Shaping a minibinder for an Hpt domain from Ruthenibacterium

The site on this Hpt domain-containing protein from Ruthenibacterium posed a problem of mixed chemistry. Phenylalanine, leucine and methionine side chains lay among arginines, asparagines and other polar groups, so a binder had to cover an oily surface while leaving its polar neighbours with partners or with access to water.

The target sequence: MNEPEFFSQLKAVDIDIDTALERFMGNQGLYVRFLLQLPEMLDFEAMRQSLEAQDQEAFYHQIHTLKGTAANLGVSAVSDCAHAILAELRTGGFRNMKKLQELLKEIETESERVVDTIHYCKGA

The starting minibinder, 90 residues long: SEEIEEEEEEEDKEMSKYLNKNTLILFKAAREDAKDVIKSGKIKTEEDKLEFARQAFLIAFRNADALNPEQKEELAEIMAERVLEIVKRQ

The predicted pose of the binder on its target:
Amino acid sequence: MNEPEFFSQLKAVDIDIDTALERFMGNQGLYVRFLLQLPEMLDFEAMRQSLEAQDQEAFYHQIHTLKGTAANLGVSAVSDCAHAILAELRTGGFRNMKKLQELLKEIETESERVVDTIHYCKGA
Amino acid sequence: SEEIEEEEEEEDKEMSKYLNKNTLILFKAAREDAKDVIKSGKIKTEEDKLEFARQAFLIAFRNADALNPEQKEELAEIMAERVLEIVKRQ
């Protein structure tokens, strides 16, 4: 799949391409290569396990890493939810497990939209 | 080539001692991007090729929290020099 067609597919899943390309210094090829790696970089099972175990060190690190990765790639829906999880952990720890679980599920749902698009584009 | 693939596998093993999983993934992607762009002939001078590759690696190391800024700069320069060497052999 060529880059213009790939970028069209990414816009359909609400990725902020223009902001992401500024962070990549205009290197569109590198941006595409990084974005294609995103599915391999996501491990929601590990994140769920850390959350259910209330392992603050592991869960915070996993979400902080996800936030940085998603923000770098322009996946704003994911990075914003990750930010909300980090804020909740800093102020209340695991006291509101329902909120943390809902935010993580939203992250997974939004990530799946992006990952599905990436897989479609790699297959094309 | 098989020789270059083996060298890059050894490089990946060495880098895995310093980079976490996600940064290693991005490092490998940056190496491929730099190789492809430099092979394309779009960049004319050796100085500009080195700077392009260095920049690609710095972007890959952006969120590598285990490295301080000086380490990121030094590693990016070393890796960029290696990319230029590999491209010349291909």

All structures were computed, and every effect on binding was a judgement drawn from the modelled interface, with nothing measured.

The binder began with its second and third helices against the target. On the second, Asn22, Ile25, Leu26 and Ala29 covered a stretch that included the target's Phe34 and Met41, while Asp36 formed a salt bridge with the target's Arg33. On the third, Ile59 lay against the target's Phe24, Leu30 and Phe34, and Arg62 made hydrogen bonds to the target's Arg23 backbone and Asn72. Each design was compared with the reference, meaning the best design so far. Mutations always refer to the binder.

The first design had arginine in place of Ala29, valine in place of Ile59 and leucine in place of Ala60. It scored far below the starting reference, and no reliable complex emerged. All three original residues had been at or near the target's Phe34. A long, charged arginine may have been hard to fit beside that ring, and valine offered less hydrophobic surface than isoleucine, but the effects could not be separated.

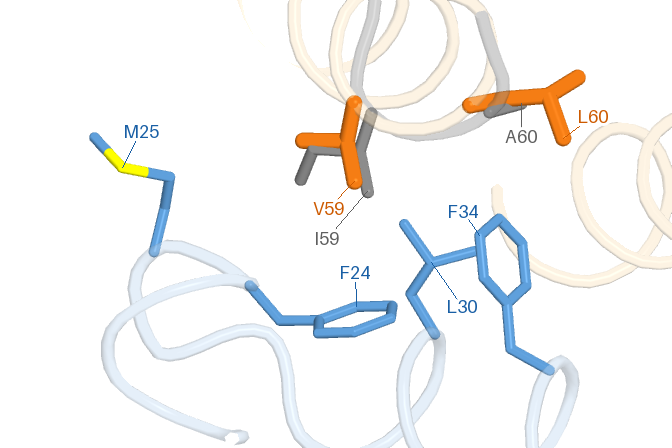
Valine in place of Ile59 and leucine in place of Ala60, laid onto the earlier pose by the target's Phe24, Met25, Leu30 and Phe34, with old side chains gray, new ones orange and target residues blue. In every panel, a dashed line is a polar contact in that particular model; the text goes by what most predictions agree on, which may be fewer bonds.

Histidine in place of Asp33, isoleucine in place of Leu50 and glutamate in place of Asp65 gave a better predicted binder, which became the reference. Asp33 had hydrogen-bonded to the target's Asn27 and the backbone of Leu30. His33 kept the backbone bond and rested against the target's Gly29, Leu30 and Arg33, where a ring plausibly gave better cover than a small carboxylate. In the binder's loop, the longer Glu65 made a hydrogen bond to the target's His64, which Asp65 had only grazed. Position 50 stayed out of contact. The binder's Ala29, Ala30 and Ala56 also gained packing against the target's Gln37, Phe34 and Leu30, respectively. No single mutation could claim the gain, and all three were carried forward.

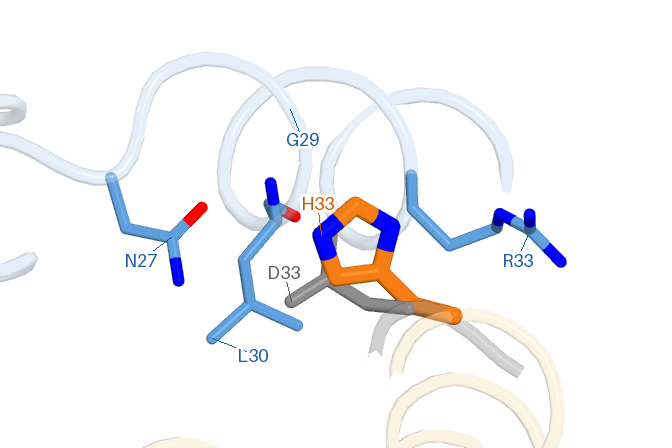
Histidine in place of Asp33, with the target's Asn27, Gly29, Leu30 and Arg33.

With isoleucine in place of Lys21 and aspartate in place of Glu65, the design scored far below the reference. Lys21 had only brushed the target's Glu40, and Glu65 had bonded to the target's His64. The new design had no dependable pose. Losing a positive charge near Glu40 may have mattered, but such modest contacts did not explain so large a drop.

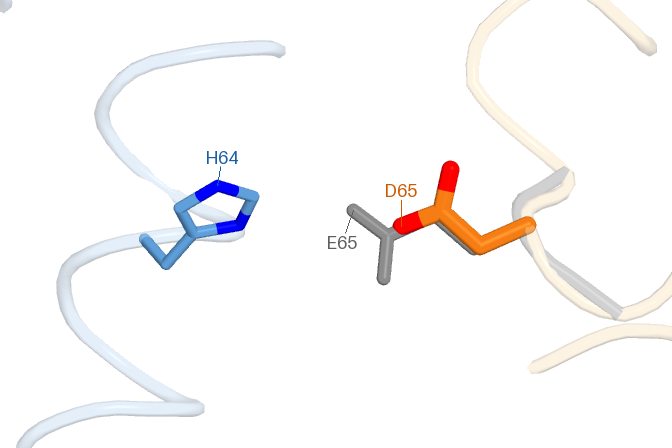
Aspartate in place of Glu65, laid onto the earlier pose by the target's His64.

Valine in place of Ala34 and lysine in place of Arg54 were predicted to be harmless, and the reference stood. Although on the binding helices, neither position touched the target steadily before or after, which probably explained the tolerance. The binder's Ala29 picked up contact with the target's Arg33, to no evident benefit.

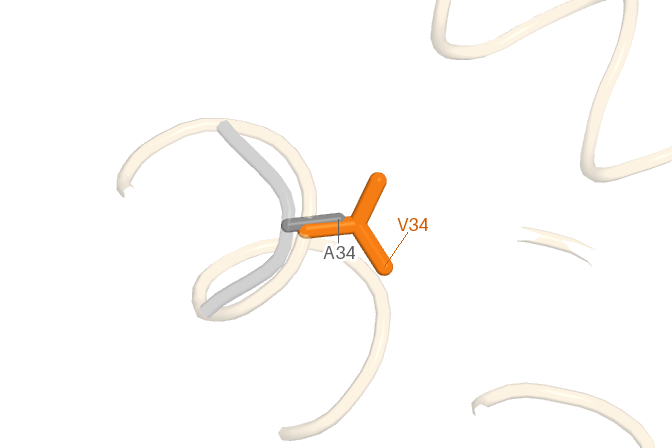
Valine in place of Ala34, with no target residue near enough to draw.

Next came aspartate in place of Lys21 and lysine in place of Glu32, a pair predicted to be very harmful. The old residues had lain at the fringe, Lys21 by the target's Glu40 and Glu32 by its Arg33, and the new design could not be placed with confidence. Each mutation turned an opposite charge into a like one, so repulsion was a reasonable, if unproven, cause.

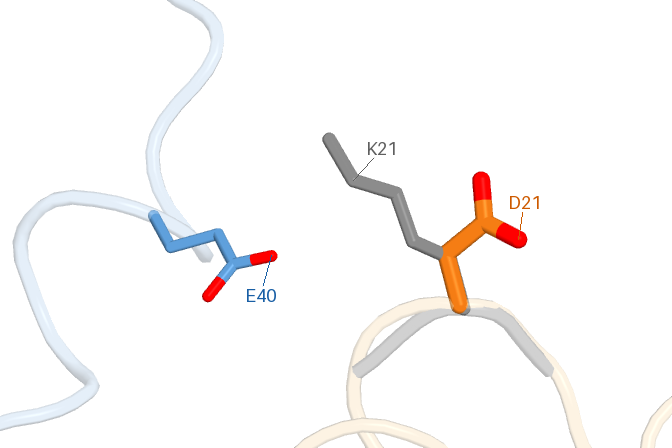
Aspartate in place of Lys21, laid onto the earlier pose by the target's Glu40.

A design with phenylalanine in place of Leu26, lysine in place of Gln55 and leucine in place of Ile59 was a much poorer predicted binder. Phe26 kept leucine's contacts with the target's Phe34 and Met41 and reached on to Thr69 and Leu73. Leu59 added the target's Met25 to its neighbours Phe24 and Leu30, while Lys55 gave up the contact that glutamine had made with Met25. The binder's Ala56 came away from the target's Leu30. Touching more residues had not improved the design, perhaps because the altered shapes kept the helices from seating properly.

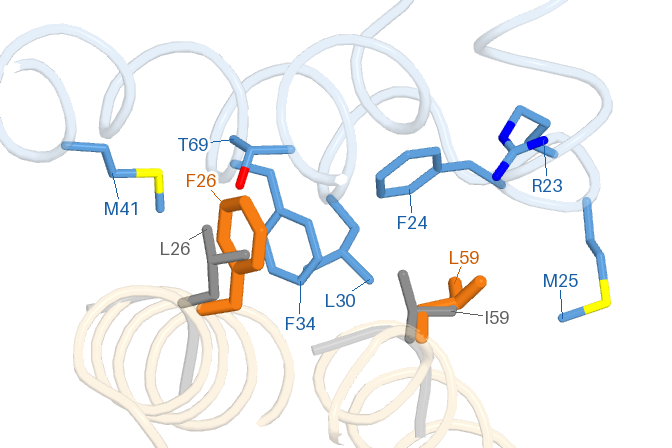
Leucine in place of Ile59 and phenylalanine in place of Leu26, with the target's Arg23, Phe24, Met25, Leu30, Phe34, Met41 and Thr69.

Serine in place of Ala29, together with glutamate in place of Ala56, also scored far below the reference and left the pose uncertain. Ala29 had sat against the target's Phe34 and Gln37, and Ala56 against its Leu30. Polar groups pay to shed their water, and these largely nonpolar surroundings probably offered little in return.

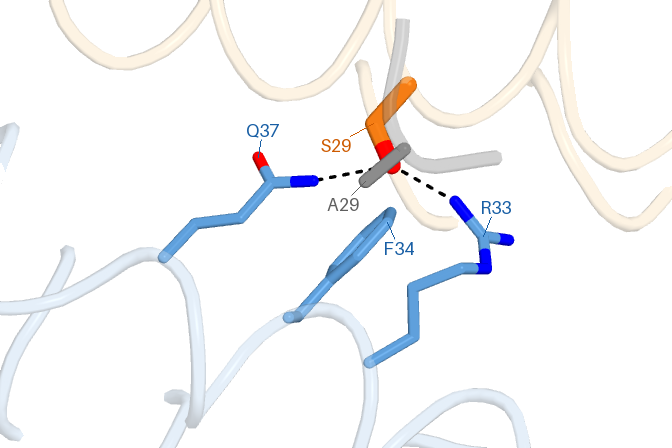
Serine in place of Ala29, with the target's Arg33, Phe34 and Gln37.

Leucine in place of Glu32 and lysine in place of Arg62 made a much poorer predicted binder. Leu32 packed against the target's Arg33 but supplied no opposing charge. Arg62 had lain along the target's Arg23 and bonded to its backbone and to Asn72, whereas Lys62 scarcely reached either residue. Arginine's broad guanidinium group can donate hydrogen bonds over a wider span than lysine's amine, which may have accounted for part of the loss.

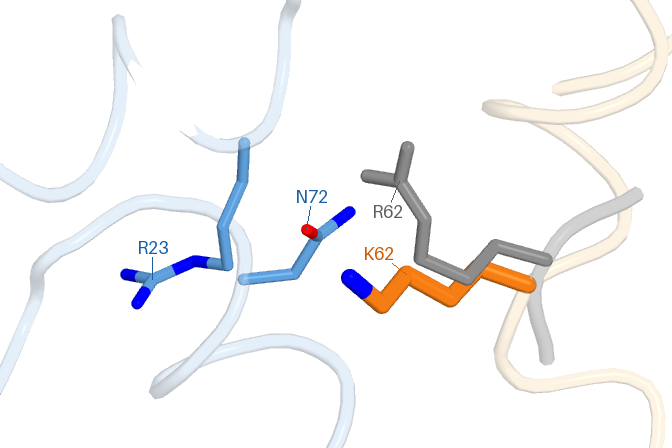
Lysine in place of Arg62, with the target's Arg23 and Asn72.

The design with asparagine in place of Glu2 and tyrosine in place of Phe52 scored above the reference and replaced it, carrying both mutations forward. Position 2, on the first helix, had no steady contact in either form. Phe52 had by then only skimmed Asn27, in a target loop, but Tyr52 both packed against it and hydrogen-bonded to it. A hydroxyl suits an asparagine amide, making tyrosine the likelier contributor. The gain came even though the binder's His33 lost its bond to the target's Leu30 backbone.

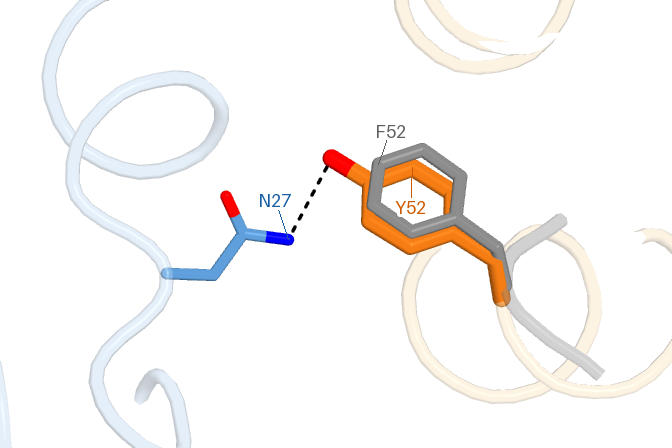
Tyrosine in place of Phe52, with the target's Asn27.

Glutamate in place of Asn2 and isoleucine in place of Glu11 scored level with the reference, which was kept. Both first-helix positions remained clear of the target. Undoing the mutation at position 2 had no apparent cost, supporting the inference that Tyr52 had supplied the preceding gain.

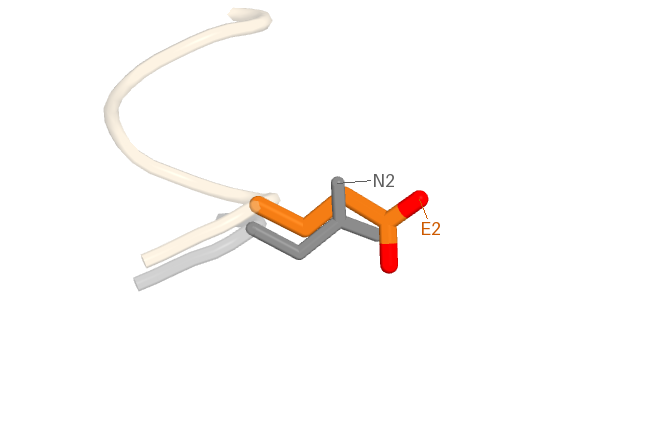
Glutamate in place of Asn2, with no target residue near enough to draw.

Tyrosine in place of His33, lysine in place of Arg62 and aspartate in place of Glu65 were together predicted to be harmful. Tyr33 covered the same target residues as histidine, namely Gly29, Leu30 and Arg33. Lys62 again lacked arginine's hydrogen bonds and only grazed the target's Asn72, while Asp65 lost the bond to the target's His64. The weakened polar contacts looked the more likely cause.

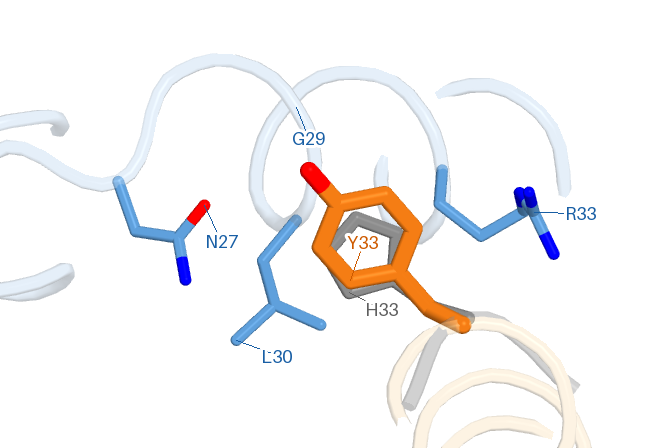
Tyrosine in place of His33, with the target's Asn27, Gly29, Leu30 and Arg33.

Phenylalanine in place of His33 with aspartate in place of Glu65 was predicted to be harmless, leaving the reference unchanged. Phe33 kept histidine's packing and also touched the target's Asn27, suggesting that a ring could serve here without polar atoms. Asp65 again fell short of bonding to the target's His64, so that bond appeared dispensable. This cast more suspicion on the mutations that had accompanied Asp65 earlier, particularly Ile21 and Lys62.

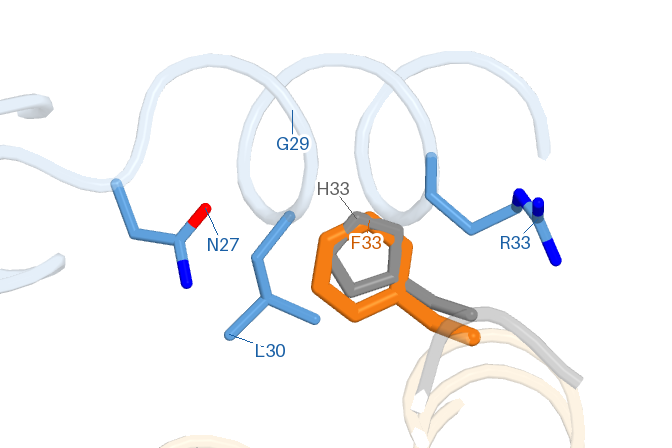
Phenylalanine in place of His33, with the target's Asn27, Gly29, Leu30 and Arg33.

With tyrosine in place of Asp36 and asparagine in place of Ala56, the design scored far below the reference. No trustworthy complex was modelled. Tyrosine could not reproduce the salt bridge to the target's Arg33, and asparagine put a larger, polar group where alanine had met the target's Leu30. Either could have been responsible.

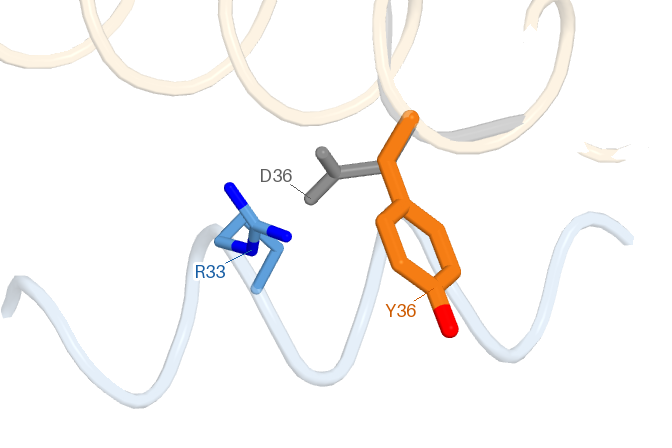
Tyrosine in place of Asp36, laid onto the earlier pose by the target's Arg33.

Arginine in place of Ala56 and glutamine in place of Arg62 were predicted to be very harmful, again without a credible pose. The first probably crowded the target's Leu30, and the second shortened the side chain that had spanned the target's Arg23 and Asn72. Acidic, neutral and basic replacements for Ala56 had now all fared badly, hinting at a need for something small and nonpolar, although none was tested alone.

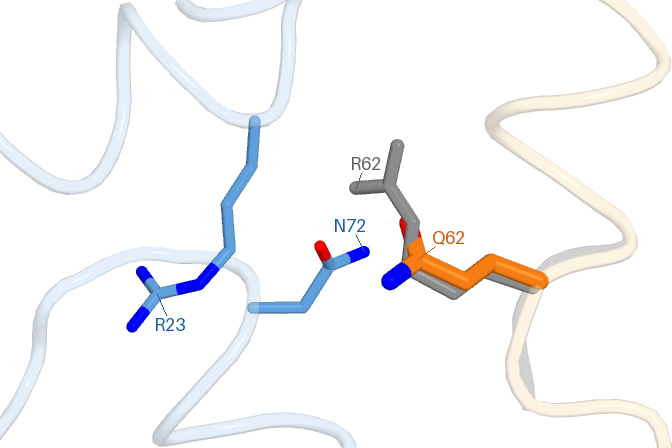
Glutamine in place of Arg62, laid onto the earlier pose by the target's Arg23 and Asn72.

A design with leucine in place of Ala60 and valine in place of Glu65 scored about even with the reference and was not adopted. Leu60 lay against the target's Phe34 as alanine had, and Val65 lost touch with the target's His64. The binder's Ile59 traded the target's Phe34 for Met25, while its Arg62 lost the packing on Arg23 and the bond to Asn72 but kept the backbone bond. Those lost contacts were evidently not essential here, and Leu60 seemed an unlikely sole cause of the first design's result.

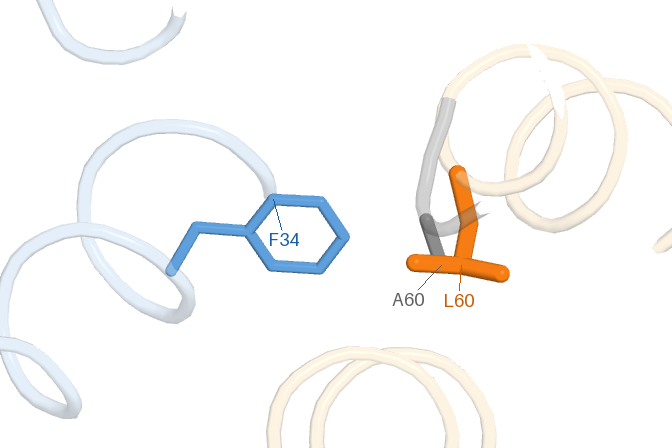
Leucine in place of Ala60, with the target's Phe34.

Aspartate in place of both Tyr52 and Glu65 gave neither a better nor a poorer predicted binder, so the reference stayed. Asp52 made only glancing contact with the target's Asn27, Asp65 this time did bond to the target's His64, and the binder's Ala29 gained contact with the target's Arg33. The contacts did not clearly explain why tyrosine could be spared, but its hydrogen bond was apparently no strict requirement.

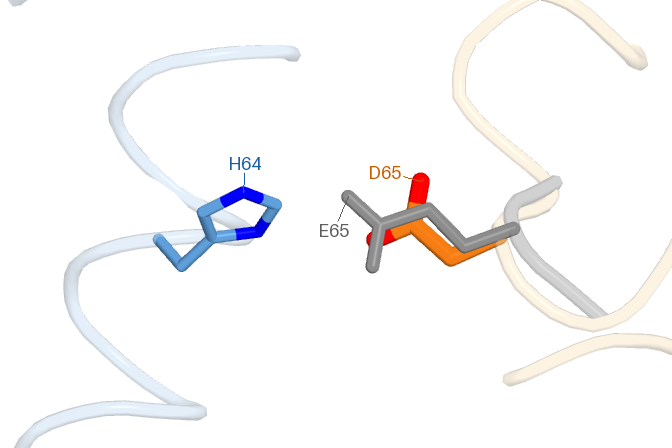
Aspartate in place of Glu65, with the target's His64.

Aspartate in place of Asn22, tyrosine in place of Gln55 and aspartate in place of Glu65 scored far below the reference, with no convincing placement on the target. Since Asp65 had been tolerated elsewhere, the other mutations were the stronger suspects. Asn22 had nestled against the target's Met41 and Thr65, where a charge could be costly to bury. Gln55 had only brushed the target's Met25, and a bulky ring might not have fitted there.

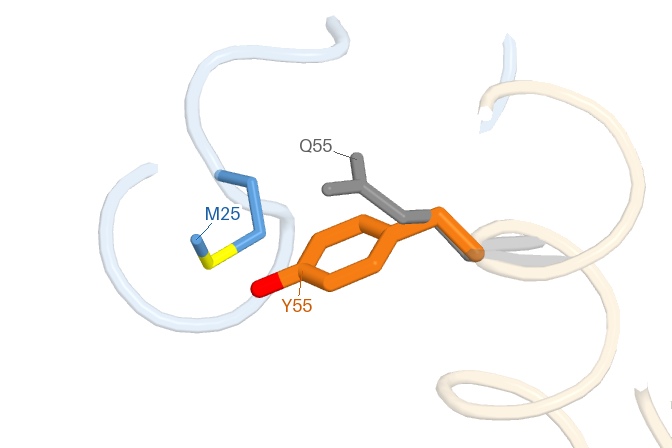
Tyrosine in place of Gln55, laid onto the earlier pose by the target's Met25.

Isoleucine in place of Ala30, tyrosine in place of His33 and phenylalanine in place of Tyr52 produced a much poorer predicted binder. Ile30 still met the target's Phe34, Tyr33 kept histidine's packing and added a bond to the target's Leu30 backbone, and Phe52 lost the bond to the target's Asn27. Elsewhere the binder's Gln55 settled against the target's Met25, but Ala29 left the target's Phe34 and Asp36 lost its salt bridge. One reading was that the larger side chains at 30 and 33 had levered the second helix away.

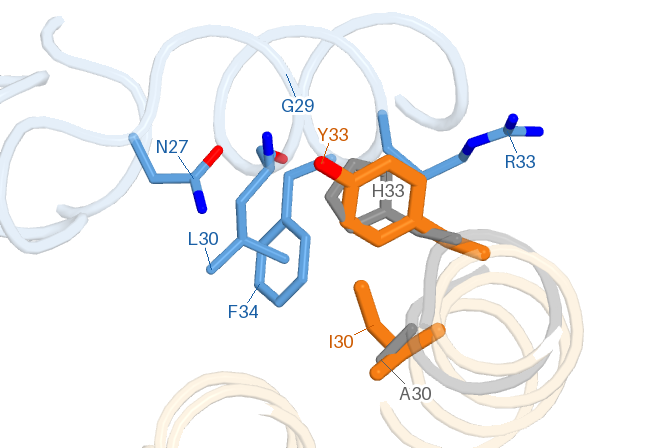
Tyrosine in place of His33 and isoleucine in place of Ala30, with the target's Asn27, Gly29, Leu30, Arg33 and Phe34.

Alanine in place of Ile25 and leucine in place of Ile59 were predicted to be very harmful, and the complex could not be modelled reliably. Ile25 had stretched across the target's Gln37, Glu40 and Met41, a surface too broad for a methyl group. Ile59 had fitted among the target's Phe24, Leu30 and Phe34, and leucine's different branching may have suited that spot less well.

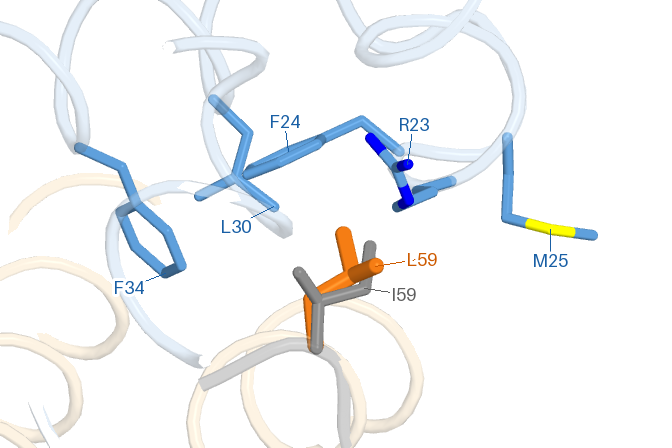
Leucine in place of Ile59, laid onto the earlier pose by the target's Arg23, Phe24, Met25, Leu30 and Phe34.

The best design overall was the reference that combined Asn2, His33, Ile50, Tyr52 and Glu65. It scored far above the start and had a confidently predicted interface, in which the binder's Asn63 also bonded to the backbone of the target's Gly68.

Its sequence: SNEIEEEEEEEDKEMSKYLNKNTLILFKAAREHAKDVIKSGKIKTEEDKIEYARQAFLIAFRNAEALNPEQKEELAEIMAERVLEIVKRQ

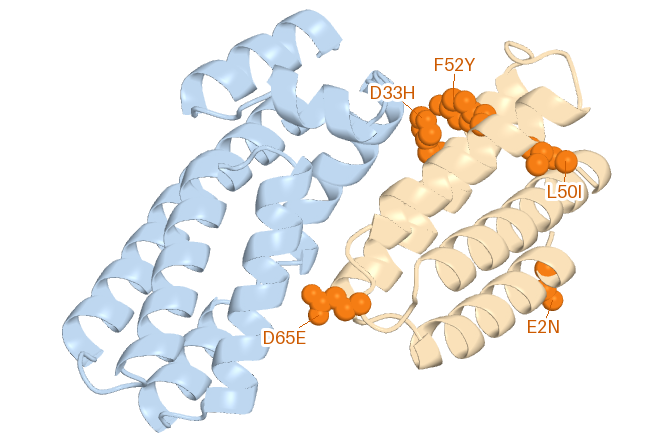
The whole final complex, with the target pale blue, the binder pale orange and the side chains that differ from the start as orange spheres.

Because the mutations came in groups, the preferences at individual positions remained inferences. The predictions favored a closely fitted hydrophobic centre, with the binder's Ile25, Leu26 and Ile59 covering the target's Phe24, Leu30, Phe34 and Met41. Around it they favored alanine at binder positions 29, 30 and 56 and a neutral asparagine at 22, while position 60 had room for leucine. At the rim they favored histidine or phenylalanine at binder position 33, Asp36 opposite the target's Arg33, and Arg62 reaching the target's Arg23 backbone. Tyr52 against the target's Asn27 and Glu65 near its His64 belonged to improved designs but appeared replaceable. The changes to avoid were bulk or polarity at the snug alanines, reshaping of the central hydrophobic side chains, loss of Arg62, and removal or reversal of the binder's charges facing the target's Arg33 and Glu40.